# Mutations in a minibinder against ribosomal protein bL21

The target was the bacterial large ribosomal subunit protein bL21.

Target sequence: MYAIVEIAGQQFKIEKGRYIYTHRLSGEVDAALASDQVKVLLVDNAGTITVGAPTVTGATVSATILEHLKGEKVIVFKKKRRKGYKKKNGHRQYLTKLQINDITI

Starting binder sequence: GLGERLKREYRATFNRIIETTKSARIRRFARNYRRTIMYINAEEPATIRKAFAFIMAAIRRMMAEQ

In silico complex, binder last:
Amino acid sequence: MYAIVEIAGQQFKIEKGRYIYTHRLSGEVDAALASDQVKVLLVDNAGTITVGAPTVTGATVSATILEHLKGEKVIVFKKKRRKGYKKKNGHRQYLTKLQINDITI
Amino acid sequence: GLGERLKREYRATFNRIIETTKSARIRRFARNYRRTIMYINAEEPATIRKAFAFIMAAIRRMMAEQ
């Protein structure tokens, strides 16, 4: 059984017992993912597929915030032609590690 | 395999809808599910067809509401 969800503007394929890394969420470590932080787009339950329009009604995801961390630096290389602009050092993506505890439909 | 061919064909259908629709709602929906369908296992072509059929039914309903 797996689901495809949208969290923090990103889509993820999730399964019970797996971790994912999303863009930074506001919850504290060890907090449960709030129901308004996840949109379930599709669930595949052993070949029985449910597609959202735009979300799957009655589907829930239980997840726990494990940690907040900085991702690898992203270097953006095509830049402005203006003289004298401030050069940004690359920037890091702030991430949240989520434990997927269960998917219920 | 068949699943990979279906994904390519269905992606092209979504691209055409995205390029031609004047509805921001339909464009956003098609973009989301164009990505979503790619996560389905390519070895499950019947599941890919079923997901596509549901998605297209929703798009057609939104078009009729305009």

All structures and changes in binding described here were predicted by computation, and none was measured.

## R35H

The starting design served as the first baseline. Its R35, on helix 2, lay against target Q11 and was changed to histidine. Predicted binding was weaker. The mutant could not be placed reliably on the target, so its contacts were unknown, but histidine may lack the reach and flexibility to lie along the glutamine.

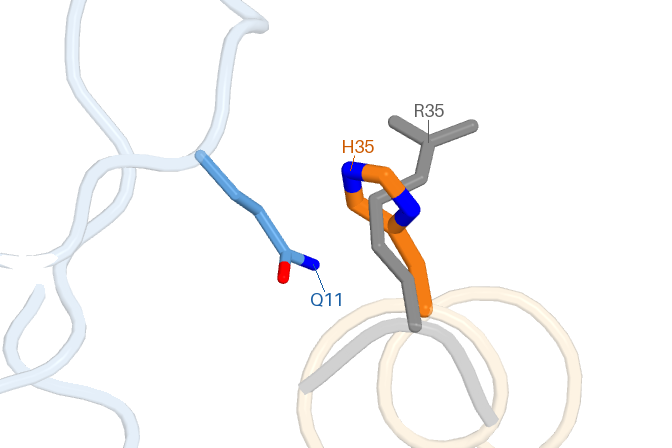
Binder mutation R35H beside target Q11, with the old side chain in gray, the new one in orange and the target in blue. Throughout, dashed lines are the polar contacts of just the one model drawn; the text follows the consensus of the predictions, so the two can differ.

## T47Y

On binder helix 3, T47 rested on target I49. Replacing it with tyrosine was predicted to destabilize the complex greatly. No dependable binding geometry emerged. A large aromatic ring probably could not fit where the compact threonine had met the target.

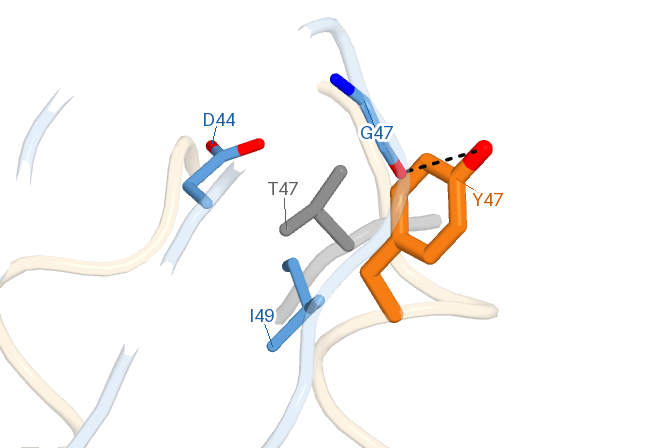
Binder mutation T47Y with target D44, G47 and I49.

## F29V

F29 on binder helix 2, which covered A53 and P54 in a target loop, was changed to valine. The mutation weakened predicted binding and left the binder's placement uncertain. Valine is also hydrophobic, so the loss suggested a need for the reach or flat face of a ring, which stacks well on proline.

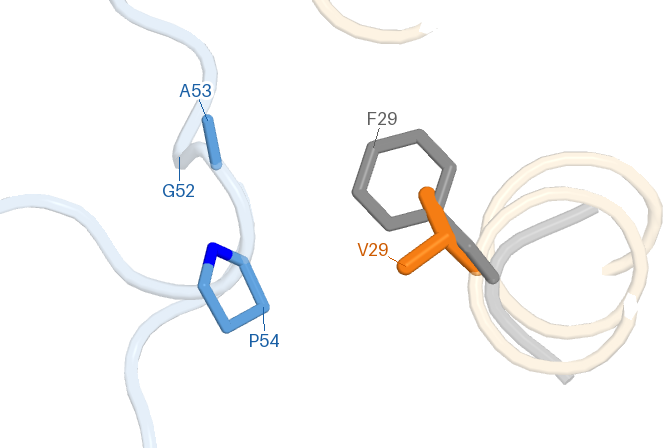
Binder mutation F29V with target G52, A53 and P54.

## F54K

Lysine replaced F54, a residue of binder helix 3 that touched target V51. Predicted binding became much stronger, and F54K was carried forward in the baseline.

The lysine lay against target I49 and V51 and formed a hydrogen bond to the I49 backbone. Nearby, binder K50 gained a hydrogen bond to the backbone of target G47, and binder I55 settled onto target V51. Lysine probably suited this strand because its hydrocarbon stem could cover nonpolar side chains while its amino group reached a backbone carbonyl. Removing the ring may also have let the helix sit more snugly.

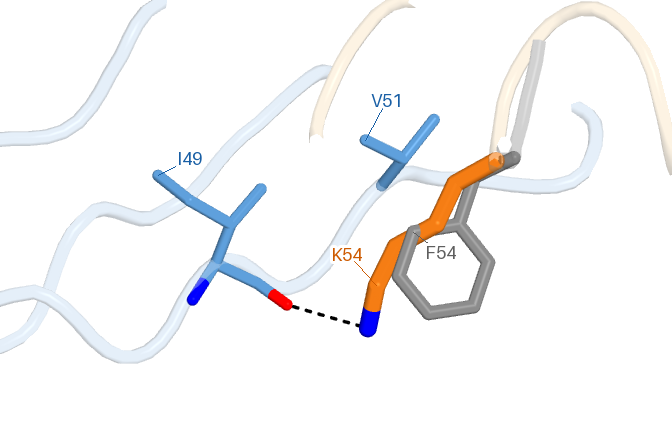
Binder mutation F54K with target I49 and V51.

## A51I

A51 on binder helix 3 only grazed target L42, I49 and V51. With isoleucine in its place, predicted binding was much weaker than for the F54K baseline. The mutant had no well-defined bound arrangement. Although the surroundings were hydrophobic, there was probably too little room for a branched side chain.

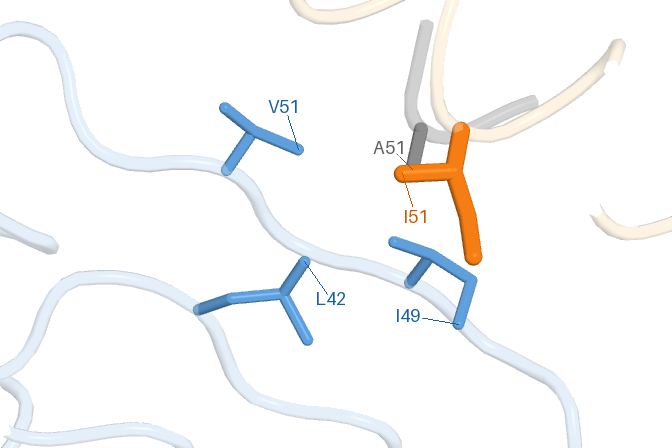
Binder mutation A51I with target L42, I49 and V51.

## A58W

Farther along binder helix 3, A58 made marginal contact with target A53. Mutation to tryptophan was predicted to destabilize the complex. The new ring did lie against A53, but binder K50 lost its hydrogen bond to the backbone of target G47. The bulky indole may have made its local contact at the price of nudging the rest of the helix.

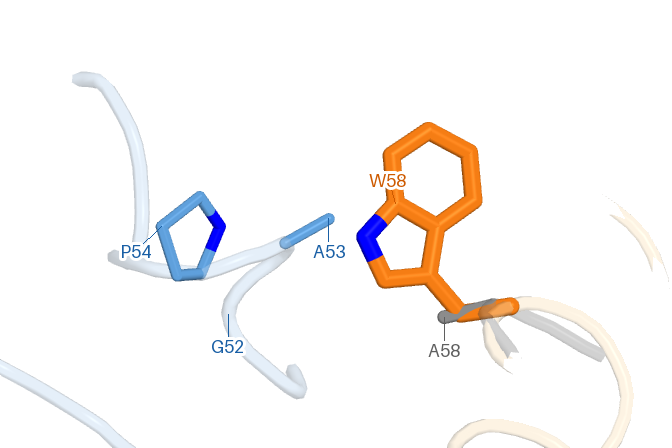
Binder mutation A58W with target G52, A53 and P54.

## I55T

Binder I55, on helix 3, had been in contact with target V51 since the F54K mutation. Changing it to threonine made predicted binding far weaker, and no trustworthy model of the complex resulted. Threonine keeps the branching of isoleucine but is shorter and carries a hydroxyl, which likely made it a poor partner for the nonpolar valine.

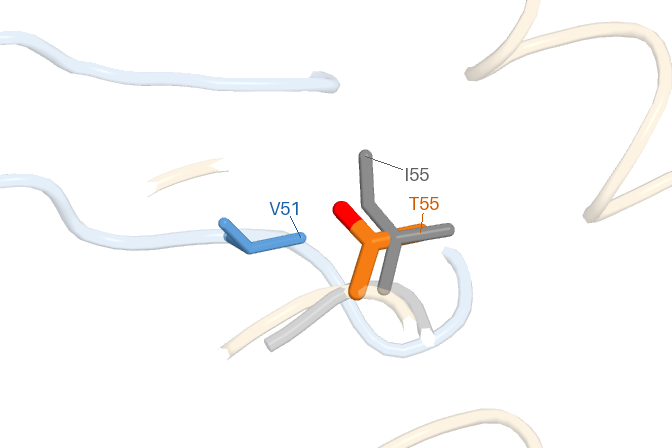
Binder mutation I55T with target V51.

## Y33W

Y33 on binder helix 2 nestled against target L41, V51 and G52 and hydrogen-bonded to the target backbone at L41, G52 and P54. Tryptophan here was predicted to destabilize the complex severely. How the mutant would sit was unresolved. The larger ring system has no hydroxyl and presumably could not reproduce tyrosine's combination of fit and hydrogen bonding.

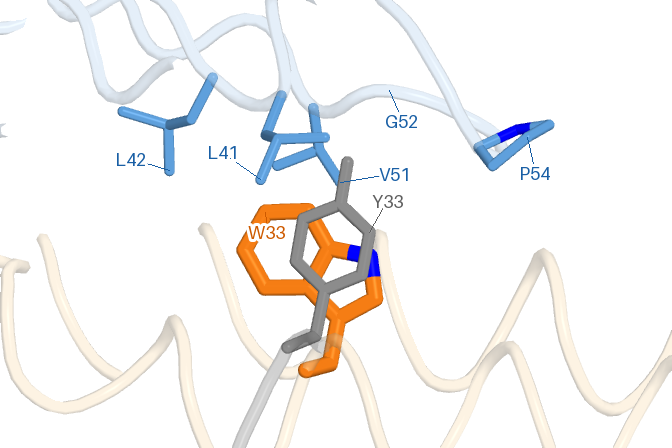
Binder mutation Y33W with target L41, L42, V51, G52 and P54.

## R61P

Proline was substituted for R61, which lay toward the end of binder helix 3 and had no persistent contact with the target. Predicted binding was much weaker.

The proline made no lasting contact either. Binder N41 gained a hydrogen bond to target K13, while binder K50 lost its bond to the backbone of target G47. Proline lacks the amide hydrogen that a helix uses internally, so it probably disturbed the helix that presented other residues to the target.

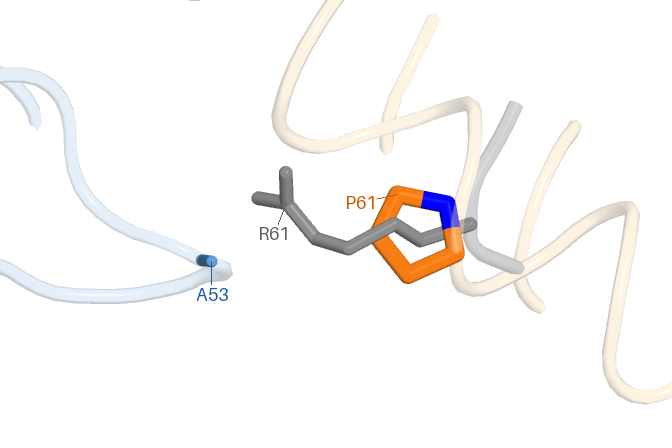
Binder mutation R61P with target A53.

## Y33V

This mutant placed valine at binder Y33, the residue that engaged target L41, V51, G52 and P54. Predicted binding weakened sharply, and the binder found no convincing position on the target. Valine offers neither a ring nor a hydroxyl. Taken with Y33W, the result suggested that the site depended on tyrosine's particular shape and chemistry, beyond simple hydrophobicity.

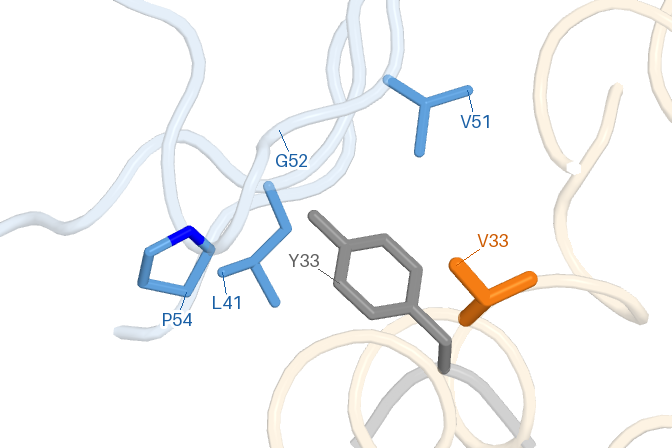
Binder mutation Y33V with target L41, V51, G52 and P54.

## N32Y

N32 on binder helix 2 used its backbone to form a hydrogen bond with target Q11. Its mutation to tyrosine was predicted to be strongly destabilizing to the complex.

The backbone bond survived, and the tyrosine added contacts with target E6 and L41, including a hydrogen bond to E6. However, the bond from binder K50 to target G47 disappeared. These contacts did not readily explain so large a loss, though partly shielding the charged glutamate from water may have been costly.

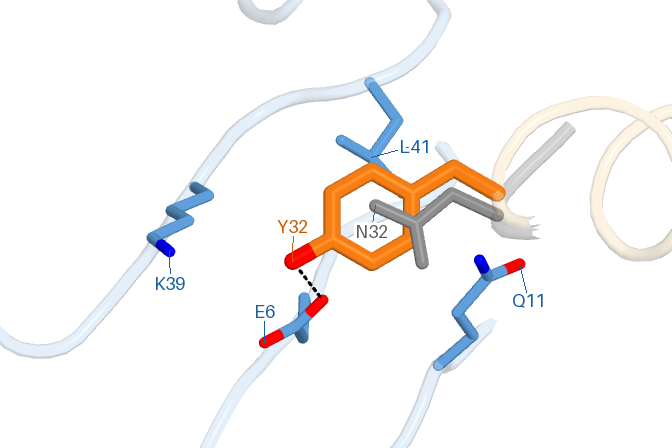
Binder mutation N32Y with target E6, Q11, K39 and L41.

## A51L

Binder A51, in light contact with target L42, I49 and V51, was next changed to leucine. The mutant's predicted binding was far weaker than the baseline's.

Leucine leaned on target I49, and binder N41 picked up a contact with target Y2 and a hydrogen bond to target K13. Meanwhile, binder Y33 lost its packing against target G52 and its bond to the P54 backbone, and binder Y39 lost its bond to the backbone of target Q11. As with isoleucine, the added bulk probably pushed the binder out of its seat.

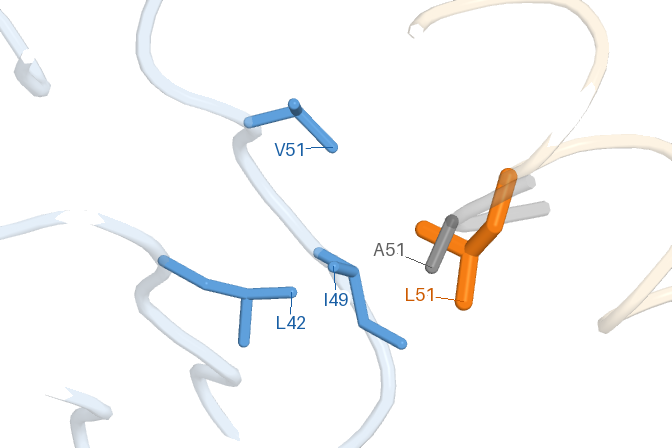
Binder mutation A51L with target L42, I49 and V51.

## K50H

Histidine replaced K50, the residue on binder helix 3 that hydrogen-bonded to the backbone of G47 in a target loop. The mutation was predicted to destabilize the complex greatly. Histidine held no consistent contact with the target. A new contact between binder I40 and target L42 and a hydrogen bond between binder N41 and target K13 did not compensate. Reaching the loop likely required lysine's length and terminal amino group.

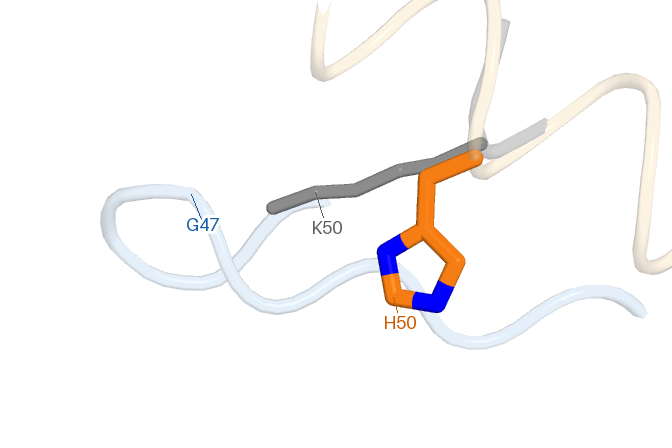
Binder mutation K50H with target G47.

## A58I

Binder A58, which only brushed target A53, was changed to isoleucine. This mutation was predicted to stabilize the complex, and the baseline became F54K/A58I. Isoleucine fitted against both V51 and A53 of the target. The contrast with A58W suggested a modest hydrophobic space that alanine underfilled and tryptophan overfilled.

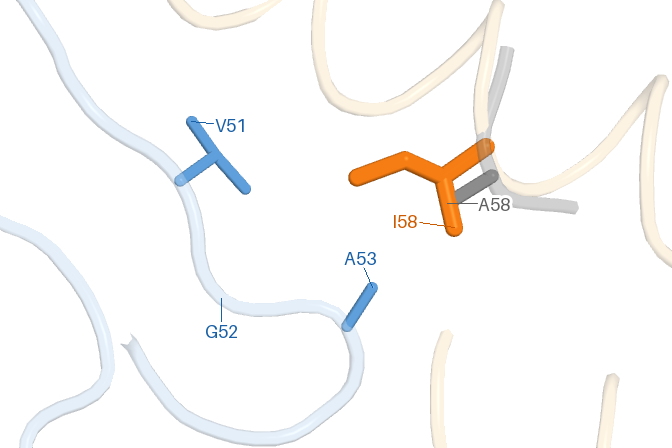
Binder mutation A58I with target V51, G52 and A53.

## T36S

T36 on binder helix 2 touched target I4 and L42 and hydrogen-bonded to target Q11 through both its backbone and its side chain. With serine there, predicted binding was much weaker than for the new baseline.

Serine kept the hydrogen bonds and the I4 contact but no longer reached target L42. The two amino acids differ only by a methyl group, which probably mattered by filling space against the leucine and perhaps by holding the hydroxyl steady.

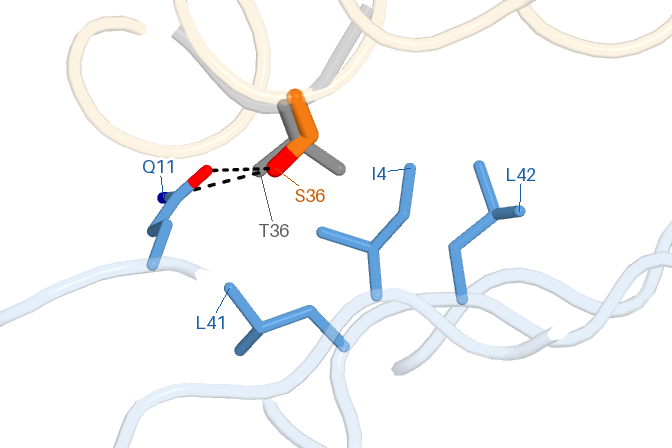
Binder mutation T36S with target I4, Q11, L41 and L42.

## Y39E

In this baseline, Y39 on binder helix 2 spread across target I4, Q11, F12 and K13. Its side chain hydrogen-bonded to the Q11 backbone, and its own backbone to K13. Mutation to glutamate greatly weakened predicted binding.

Only the I4 contact and the bond to K13 remained. Binder I40 gained contact with target L42, and binder N41 with target Y2, but binder K54 no longer lay against target I49. A smaller, charged side chain apparently could not replace a broad ring lying over the target's strands.

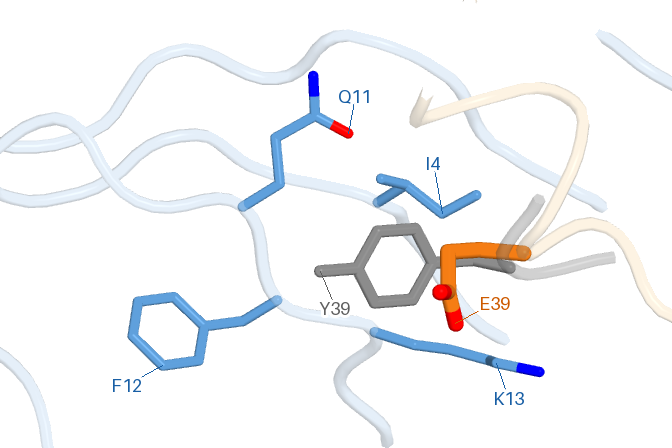
Binder mutation Y39E with target I4, Q11, F12 and K13.

## F29D

Aspartate replaced binder F29, whose contact in this baseline was with target P54. A large destabilization of the complex was predicted.

Aspartate did not stay in touch with the target. Binder N32 also lost its backbone hydrogen bond to target Q11, and binder Y33 lost both its packing and its hydrogen bond at target L41. A short carboxylate is poorly matched to proline, and removing the ring seemed to loosen the neighboring turn of helix 2.

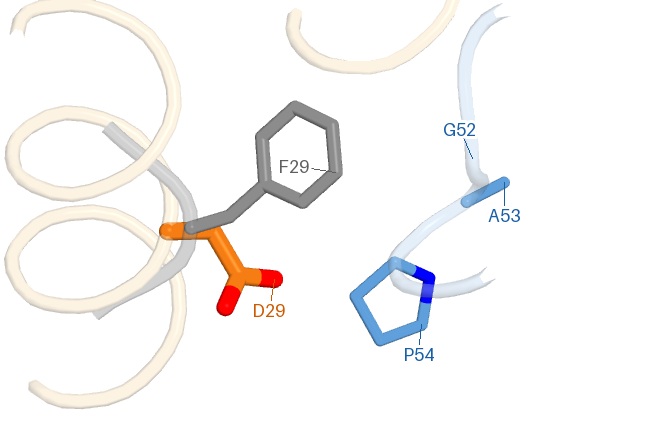
Binder mutation F29D with target G52, A53 and P54.

## I55Q

Binder I55, still resting on target V51, was changed to glutamine. Predicted binding was far weaker.

Glutamine kept the V51 contact. Binder F29 regained contact with target A53, and binder K54 recovered its hydrogen bond to the target I49 backbone, which the current baseline lacked. However, binder N32 lost its bond to target Q11, and binder Y33 lost its hold on target L41. Together with I55T, this suggested that a nonpolar side chain here helped to seat both helices.

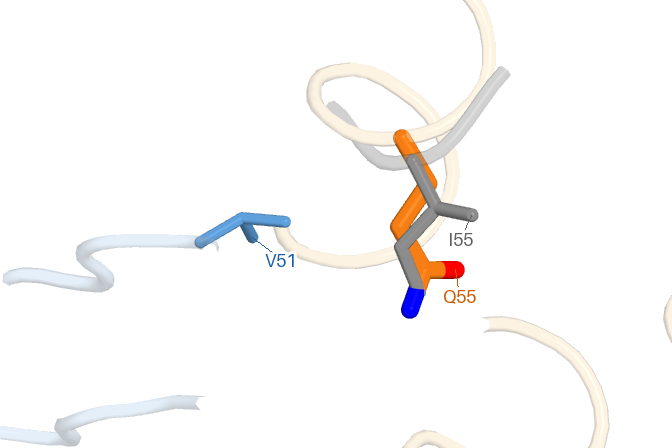
Binder mutation I55Q with target V51.

## F29Y

Changing binder F29 to tyrosine added a hydroxyl to the ring that lay on target P54. Predicted binding was stronger, and the mutation joined the baseline.

The ring stayed on P54, and the tyrosine also touched target G52 and hydrogen-bonded to its backbone. Unlike valine or aspartate, tyrosine preserved the aromatic face, and the gain probably came from anchoring that ring to a backbone group in the loop.

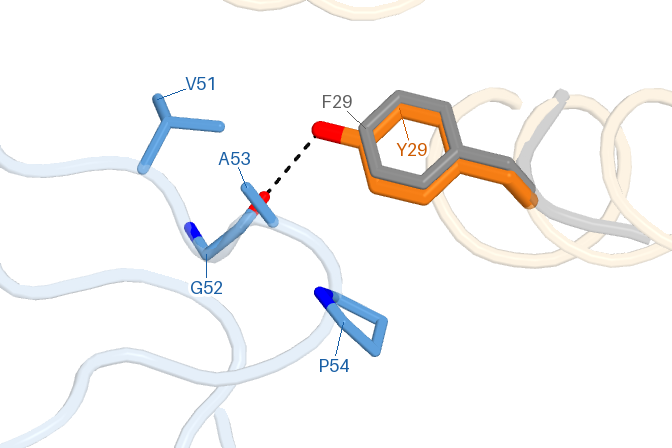
Binder mutation F29Y with target V51, G52, A53 and P54.

## F29Y/F54K/A58I

The best design of the series carried F29Y/F54K/A58I. Its predicted binding was much stronger than that of the starting design, and its interface was modelled with confidence.

Final binder sequence: GLGERLKREYRATFNRIIETTKSARIRRYARNYRRTIMYINAEEPATIRKAFAKIMAIIRRMMAEQ

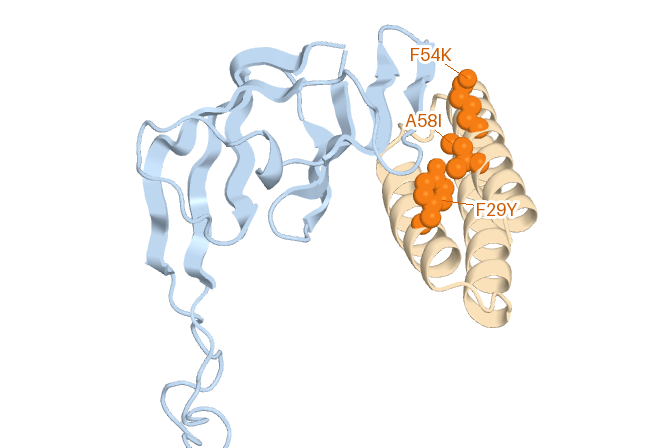
The whole final complex, with the target in pale blue, the binder in pale orange and the side chains of F29Y/F54K/A58I as orange spheres.

On binder helix 2, the predictions favored side chains that combined packing with hydrogen bonding. Tyrosines at 29 and 33 engaged the target loop around G52 and P54, with binder Y33 also reaching target L41 and V51. Tyrosine at 39 covered target I4 and the strand from Q11 to K13. Between them, threonine at 36 offered nonpolar surface to target I4 and L42 and a hydroxyl to target Q11, which also met the backbone of binder N32 and the long side chain of binder R35.

On binder helix 3, the predictions favored aliphatic contact with target I49, V51 and A53. This meant compact residues at 47 and 51, isoleucines at 55 and 58, and lysine over phenylalanine at 54. Lysine at 50 supplied the reach to hydrogen-bond with the backbone of target G47.

The predictions disfavored added bulk at binder positions 32, 47 and 51, tryptophan at 33 or 58, polar residues at 55 and proline at 61. They also disfavored shortening the side chains at 35, 36 and 50 or removing the rings at 29, 33 and 39. Several mutants gained contacts yet had weaker predicted binding, so the favored additions were those that left the central contacts of both helices in place.